A protein surface that mixes hydrophobic side chains, exposed backbone and acidic groups poses a difficult chemical problem. A binder gains by burying nonpolar surface, but every polar group it strips of water needs a new partner. The target here, a DUF1871 family protein from Sphingomonadaceae, presents such a surface across its helices and loops, and the binder is a helical miniprotein of 90 residues.

Target sequence: MTELDAIKMLLWKEWDPIGVNDDPNASGEYDAYAEQLYGMLSRGADDDELARHLSWCVTALIGLGADDAHSSSIARKAVAIHLCHARK

Starting binder sequence: SSEEIERFLRELQEYERRVAEAIERGDEEALARLAREVIRVLDEIIERAPPEIAKMARRYRDNIERFPMMLDMFVLAARLVIKRLFRDLQ

The predicted pose of the binder on its target:
């Protein structure tokens, strides 16, 4: 599983701020957000930066109330995925 | 009505496809045209949909005007959120 695929699955399974992950036909709907996180991680962003970005996506793009604790939880998991896939 | 909301959702989904294609080929003129067309759909939603849906449509309409480079993200968000709000009202 690629790093990007793992991030896509994280956002679909656990982030899902709109509440659509009960519809298998919607499984790709967060892929654009996953690509943004992947790019940020590739440029060295830390979990605080990712969490702020996720909360911004929820409030500014989607227009819902942010859950900063949830954003932080997802961001930490995304960093963990990145560290597991990092080349050494 | 329910049928009007379902029509709006189908229109937004078609715009998602057209916006994605225009981005892929770098067609700035098509993107500008698509933004105006999406705004017209959102204006209809603002006028005809229940208040909760109309409020969100106004937010997406205003955001597209302010940040047209994010058109693809706002059209996607609009469809998903309006679909969820419509589902919750039933």
């Amino acid at each position: 599983m690629t790093e990007l695929d793992a991030i896509k699955m994280l956002l679909w399974k656990e982030w899902d701020p709109i509440g659509v992950n009960d519809d298998p036909n919607a499984s790709g709907e967060y892929d654009a957000y996953a690509e943004q996180l992947y790019g940020m991680l590739s440029r060295g962003a830390d979990d605080d930066e990712l969490a702020r970005h996720l909360s911004w996506c929820v409030t500014a793009l989607i227009g819902l109330g942010a859950d900063d604790a949830h954003s932080s939880s997802i961001a930490r998991k995304a960093v963990a995925i990145h560290l597991c896939h990092a080349r050494k | 009505s329910s049928e009007e909301i379902e029509r709006f959702l189908r229109e937004l989904q078609e715009y998602e496809r057209r916006v994605a294609e225009a981005i892929e080929r770098g067609d700035e003129e098509a993107l500008a045209r698509l933004a105006r067309e999406v705004i017209r759909v959102l204006d209809e939603i603002i006028e005809r949909a229940p208040p909760e849906i109309a409020k969100m449509a106004r937010r997406y309409r205003d955001n597209i005007e302010r940040f047209p480079m994010m058109l693809d993200m706002f059209v996607l968000a609009a469809r998903l959120v309006i679909k969820r709000l419509f589902r919750d009202l039933q």

All structures and effects on binding are a computational model's presumably reasonable guesses, and none has been measured. Each design makes one substitution in the parent, the best binder so far, and replaces it only if predicted to bind better. Residues belong to the binder unless identified as the target's.

## Design 1: A77N

A77N replaces Ala77, in helix 4 of the starting binder, which cannot be placed reliably on the target. The predicted verdict on this variant is strongly beneficial. Asn77 hydrogen-bonds to target Tyr33 and the backbone of target Leu61, and rests against target Ile62. A compact amide that satisfies both polar partners probably anchors the helix. This design becomes the parent.

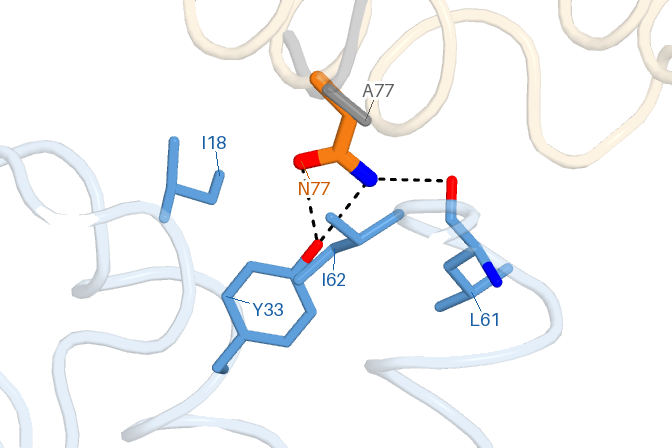
A77N near target Ile18, Tyr33, Leu61 and Ile62, with the old side chain gray, the new one orange and target residues blue. Throughout, dashed lines are the polar contacts of just the one model drawn; some don't hold up in repeat predictions, and the text doesn't count them.

## Design 2: L80H

Leu80, a turn further along helix 4, lies against target Ile18 and Glu29. Grafting L80H onto the parent is predicted to loosen its grip greatly. No dependable binding arrangement remains, perhaps because a polar imidazole ring is a poor neighbor for the target's isoleucine. Leu80 stays.

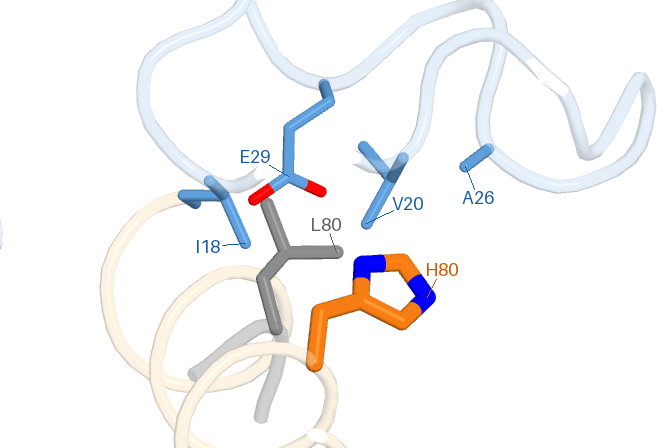
L80H with target Ile18, Val20, Ala26 and Glu29.

## Design 3: R79V

R79V replaces a helix 4 arginine that forms a salt bridge with target Glu29. Predicted engagement of the target wanes. Val79 makes no lasting contact, and the missing charge pair is the likely cost. The parent is unchanged.

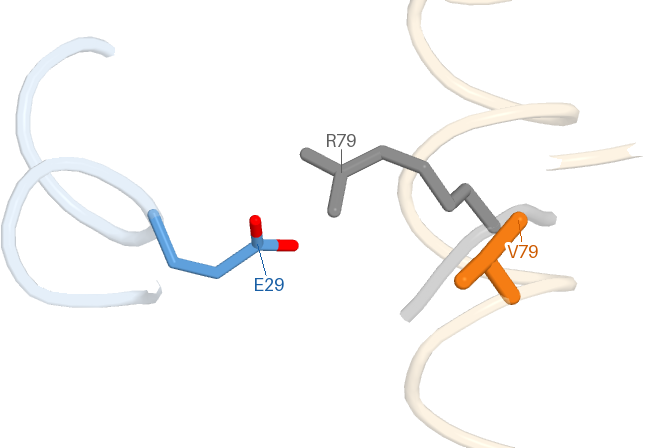
R79V beside target Glu29.

## Design 4: N77S

N77S shortens the residue that hydrogen-bonds to the target's Tyr33 and Leu61 backbone. The binder bearing it is expected to engage far less tightly than the parent, and it can no longer be positioned with confidence. Serine is polar too, but its hydroxyl probably cannot span both partners as the amide does. Asn77 is retained.

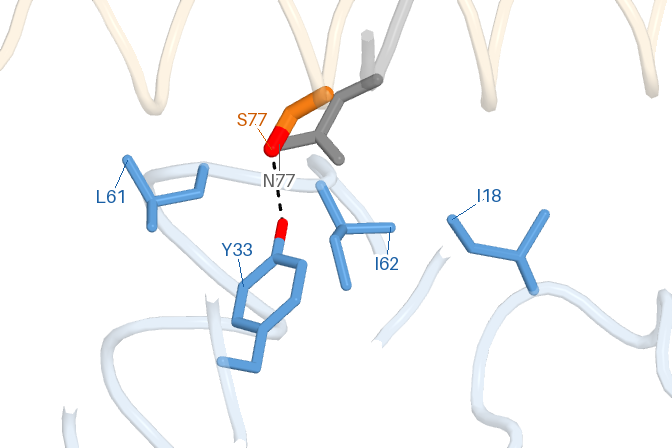
N77S among target Ile18, Tyr33, Leu61 and Ile62.

## Design 5: L76I

Leu76, in helix 4, only grazes target Glu29. Introduced into this binder, L76I is a predicted setback and is dropped. Ile76 actually sits more closely against that glutamate, so the contacts do not explain the result. Isoleucine's lower helix propensity may contribute.

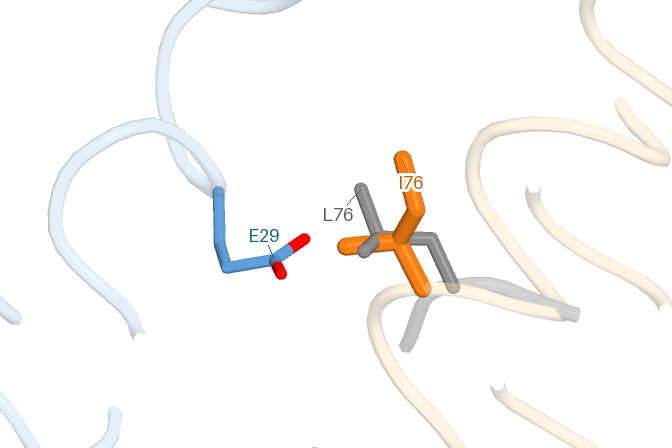
L76I next to target Glu29.

## Design 6: F74W

F74W enlarges a helix 4 aromatic ring that leans on target Leu61. Set against the parent, the variant is predicted to bind more tightly. Trp74 keeps that contact, while Arg59 gains a hydrogen bond to the backbone of target Ala60. The broader indole may seat this edge of the interface better. F74W is carried forward with A77N.

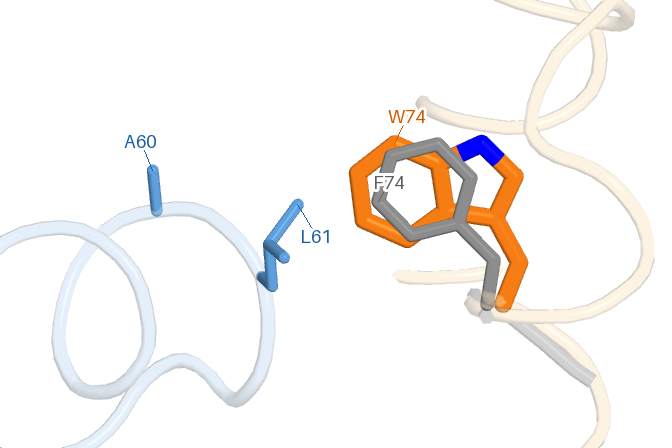
F74W with target Ala60 and Leu61.

## Design 7: M56L

M56L alters a helix 3 methionine that covers target Gly63. The computed verdict is strongly detrimental. Leu56 scarcely reaches the glycine, and Arg59 loses its bond to the backbone of target Ala60. Because glycine has no side chain to meet a partner halfway, methionine's length and flexibility probably matter. Met56 stays.

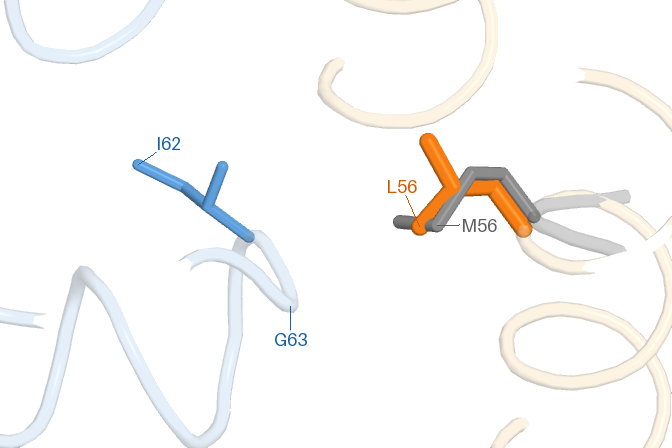
M56L near target Ile62 and Gly63.

## Design 8: M73V

Met73, in helix 4, nestles against target Ala32 and Tyr33. Adding M73V to the parent sharply loosens its modelled grip, leaving no trustworthy picture of the complex. Valine, short and branched near the backbone, probably cannot fill the same space. The substitution is discarded.

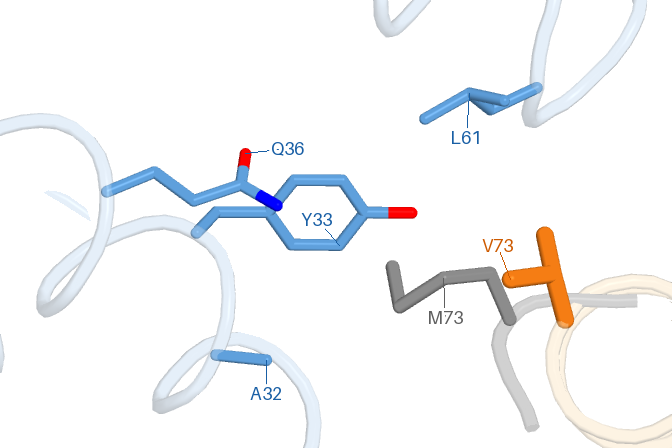
M73V among target Ala32, Tyr33, Gln36 and Leu61.

## Design 9: R79L

R79L puts leucine in place of the arginine paired with target Glu29. Predicted engagement falls steeply. Leu79 finds no stable partner, and although Leu76 now meets the glutamate, Met73 loses target Ala32 and Lys83 loses its salt bridge to target Asp23. This wider disturbance may explain why leucine costs more than valine does. Arg79 remains.

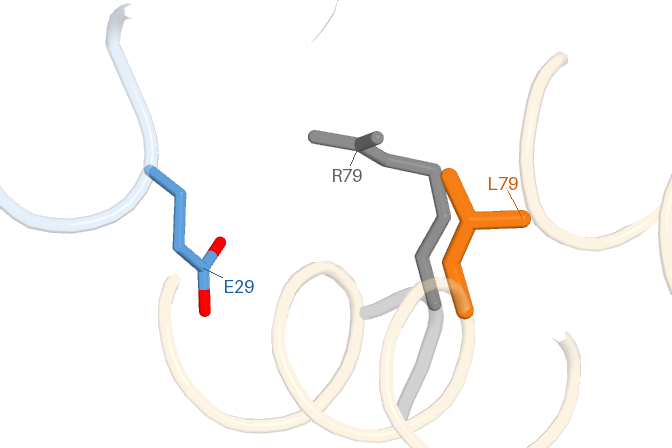
R79L beside target Glu29.

## Design 10: Y60M

Tyr60, in helix 3, presses against target Ile62 and hydrogen-bonds to its backbone. The binder bearing Y60M is predicted to hold the target far less tightly than the parent does, and its placement becomes uncertain. Methionine is hydrophobic but lacks both the rigid ring and the hydroxyl, either of which may be needed. Tyr60 is kept.

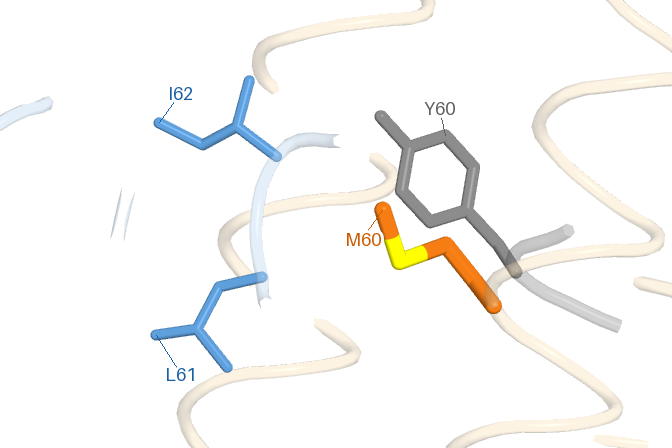
Y60M with target Leu61 and Ile62.

## Design 11: R59F

Arg59, in helix 3, hydrogen-bonds to the backbone of target Thr59 and Ala60 and touches target Gly63. Introduced here, R59F is a predicted improvement. Phe59 gives up those bonds and lies against target Ile62 and Gly63. Surface hydrogen bonds compete with water and often yield little, so burying a flat ring may be worth more. The new parent carries A77N, F74W and R59F.

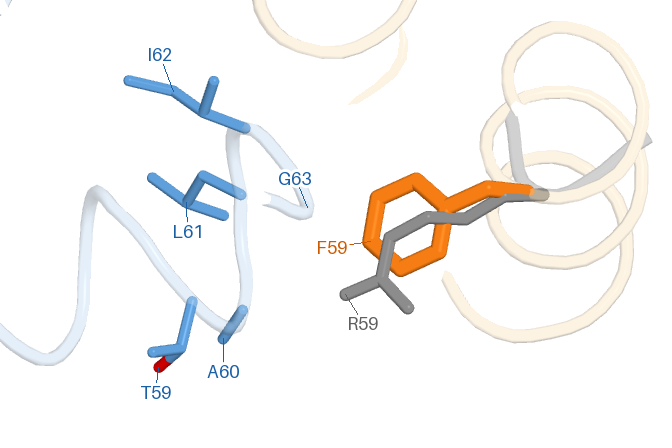
R59F alongside target Thr59 through Gly63.

## Design 12: Y60T

Y60T exchanges the tyrosine bonded to the backbone of target Ile62 for a smaller hydroxyl-bearing residue. Compared with the parent, the variant is expected to bind far more weakly. Thr60 has no persistent contact. Phe59 and Met73 gain packing, but Met56 loses target Gly63 and Met70 loses target Leu61. A hydroxyl apparently helps little without a ring to carry it to the target. The parent stands.

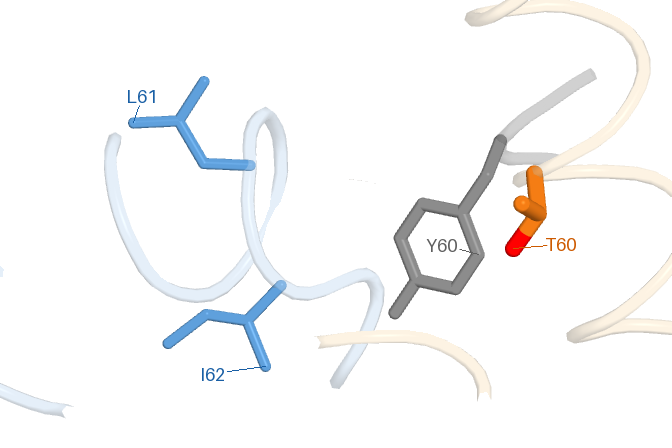
Y60T near target Leu61 and Ile62.

## Design 13: R87Q

R87Q neutralizes an arginine late in helix 4 that forms a salt bridge with target Asp22. The predicted effect is severely detrimental. Gln87 makes no sustained contact, suggesting that this acidic loop calls for arginine's charge, its reach or both. Arg87 stays.

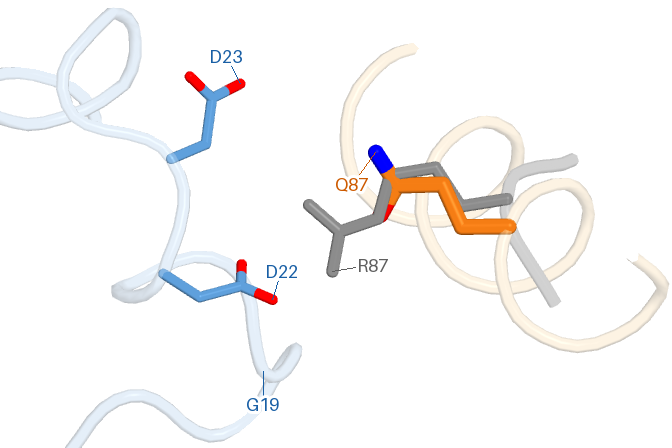
R87Q with target Gly19, Asp22 and Asp23.

## Design 14: F59N

Phe59 covers target Ile62 and Gly63. Grafting F59N onto the parent weakens its predicted grip. Asn59 merely brushes both residues, which supports the idea that broad packing is what this position contributes. Phe59 is retained.

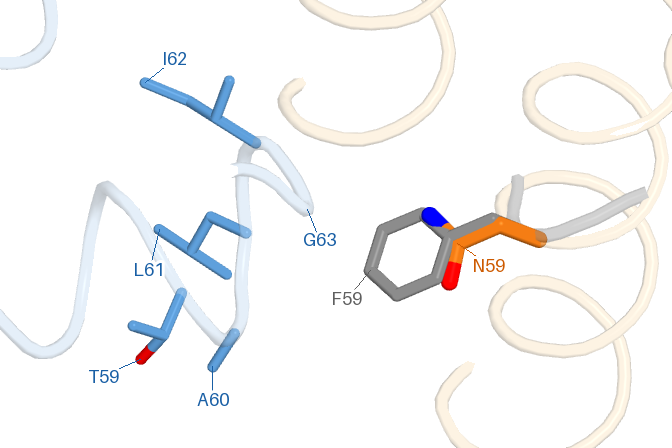
F59N alongside target Thr59 through Gly63.

## Design 15: N77H

N77H replaces the amide that contacts target Tyr33, Leu61 and Ile62. Modelled engagement wanes dramatically. Yet His77 preserves both hydrogen bonds and adds packing, so its own contacts do not explain the loss. Elsewhere, Met56 and Met73 gain contacts, while Tyr60 loses its packing against target Ile62 and Met70 leaves target Leu61. The bulkier ring may force the interface to shift. Asn77 stays.

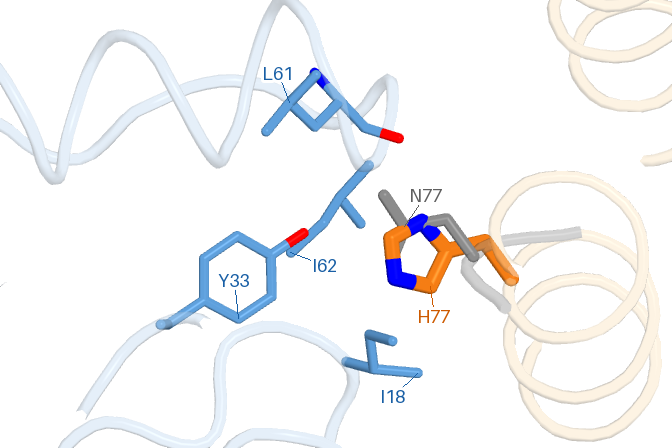
N77H among target Ile18, Tyr33, Leu61 and Ile62.

## Design 16: K83R

Lys83, in helix 4, forms a salt bridge with target Asp23. The binder bearing K83R is predicted to engage about as tightly as the parent. Arg83 makes the same bridge, so either positive group seems to serve. With no clear gain, Lys83 remains.

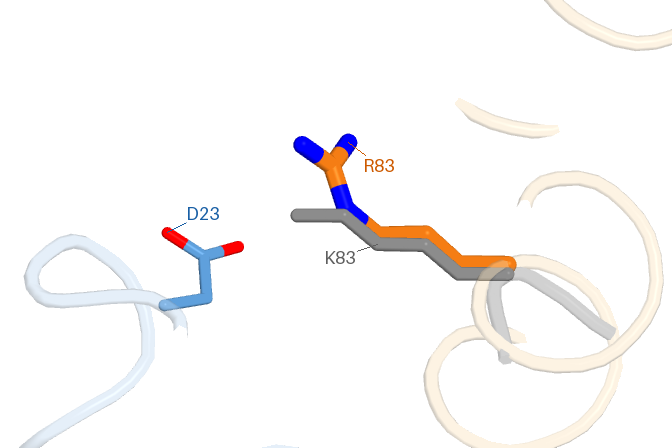
K83R beside target Asp23.

## Design 17: R84M

Arg84, in helix 4, lies along target Ile18 and Gly19 and hydrogen-bonds to the glycine's backbone. In this binder, R84M is a setback for computed binding. Met84 touches only the isoleucine, so losing the glycine contacts or the positive charge is the likely cause. The parent is unchanged.

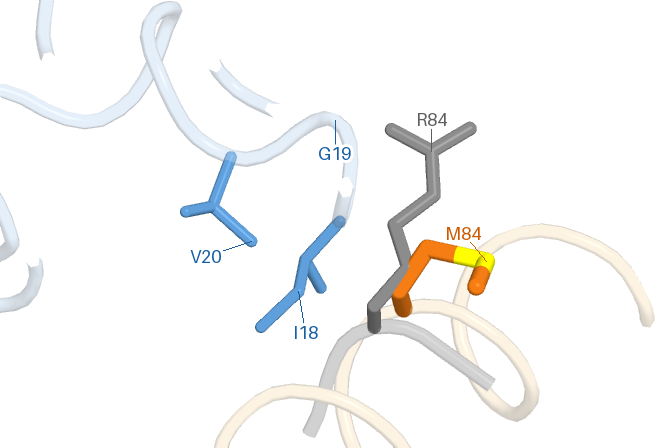
R84M with target Ile18, Gly19 and Val20.

## Design 18: L80V

L80V shrinks the leucine that meets target Ile18 and Glu29. Variant and parent are predicted to bind about equally. Val80 keeps both partners and also touches target Val20 and Ala26, while other contacts are gained and lost across the interface. Taken with L80H, this suggests that aliphatic character matters more here than exact size. The parent keeps Leu80.

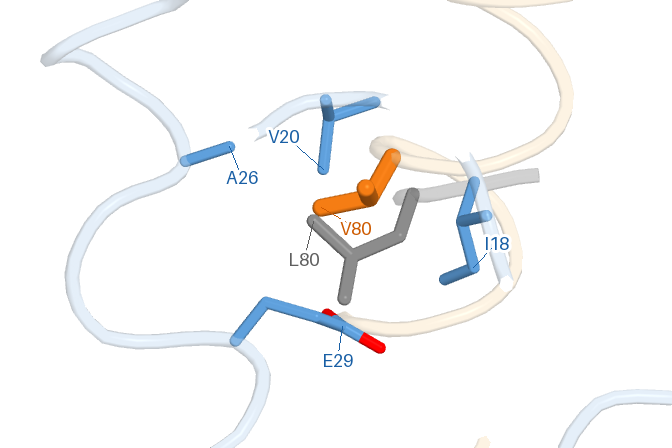
L80V among target Ile18, Val20, Ala26 and Glu29.

## Design 19: R84Q

R84Q places a neutral amide where arginine contacts target Ile18 and Gly19. The predicted verdict is detrimental. Gln84 retains the isoleucine contact and the backbone hydrogen bond but no longer packs against the glycine. That bond alone therefore seems insufficient: both glutamine and methionine lack arginine's charge and fuller coverage of the loop. Arg84 is kept.

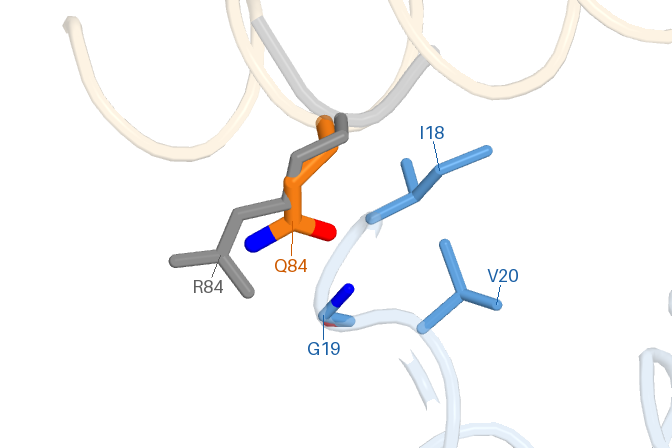
R84Q near target Ile18, Gly19 and Val20.

## What the target asks of a binder

The best binder is design 11, which combines R59F, F74W and A77N. Its interface is modelled with confidence, and it is predicted to bind far better than the starting sequence.

Final binder sequence: SSEEIERFLRELQEYERRVAEAIERGDEEALARLAREVIRVLDEIIERAPPEIAKMARFYRDNIERFPMMLDMWVLNARLVIKRLFRDLQ

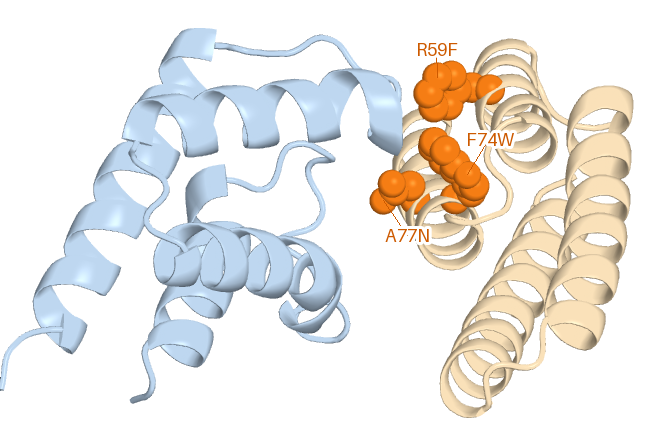
The final complex, with the target pale blue, the binder pale orange and the side chains that differ from the start shown as orange spheres.

At the center of the interface, the predictions favor asparagine at position 77, linking the target's Tyr33 and Leu61 backbone. Fit appears to matter as much as polarity, since alanine, serine and histidine all fare far worse. Around it they favor hydrophobic side chains: methionine at 73 against target Ala32 and Tyr33, tryptophan at 74 against target Ala60 and Leu61, and leucine or valine at 80 against target Ile18. From helix 3, Met56, Phe59 and Tyr60 cover target Ile62 and Gly63, with the tyrosine adding a backbone hydrogen bond.

Along the acidic part of the site, the predictions favor long, positive side chains: Arg79 for target Glu29, lysine or arginine at 83 for target Asp23, and Arg87 for target Asp22, with Arg84 lying over target Ile18 and Gly19. They argue against neutralizing those arginines at 79, 84 and 87, shortening the side chains at 56, 59, 60 or 73, and placing histidine at 80 or isoleucine at 76. Added contacts alone are a poor guide to predicted binding, which is best when each side chain has the reach and chemistry for its partner without unsettling its neighbors.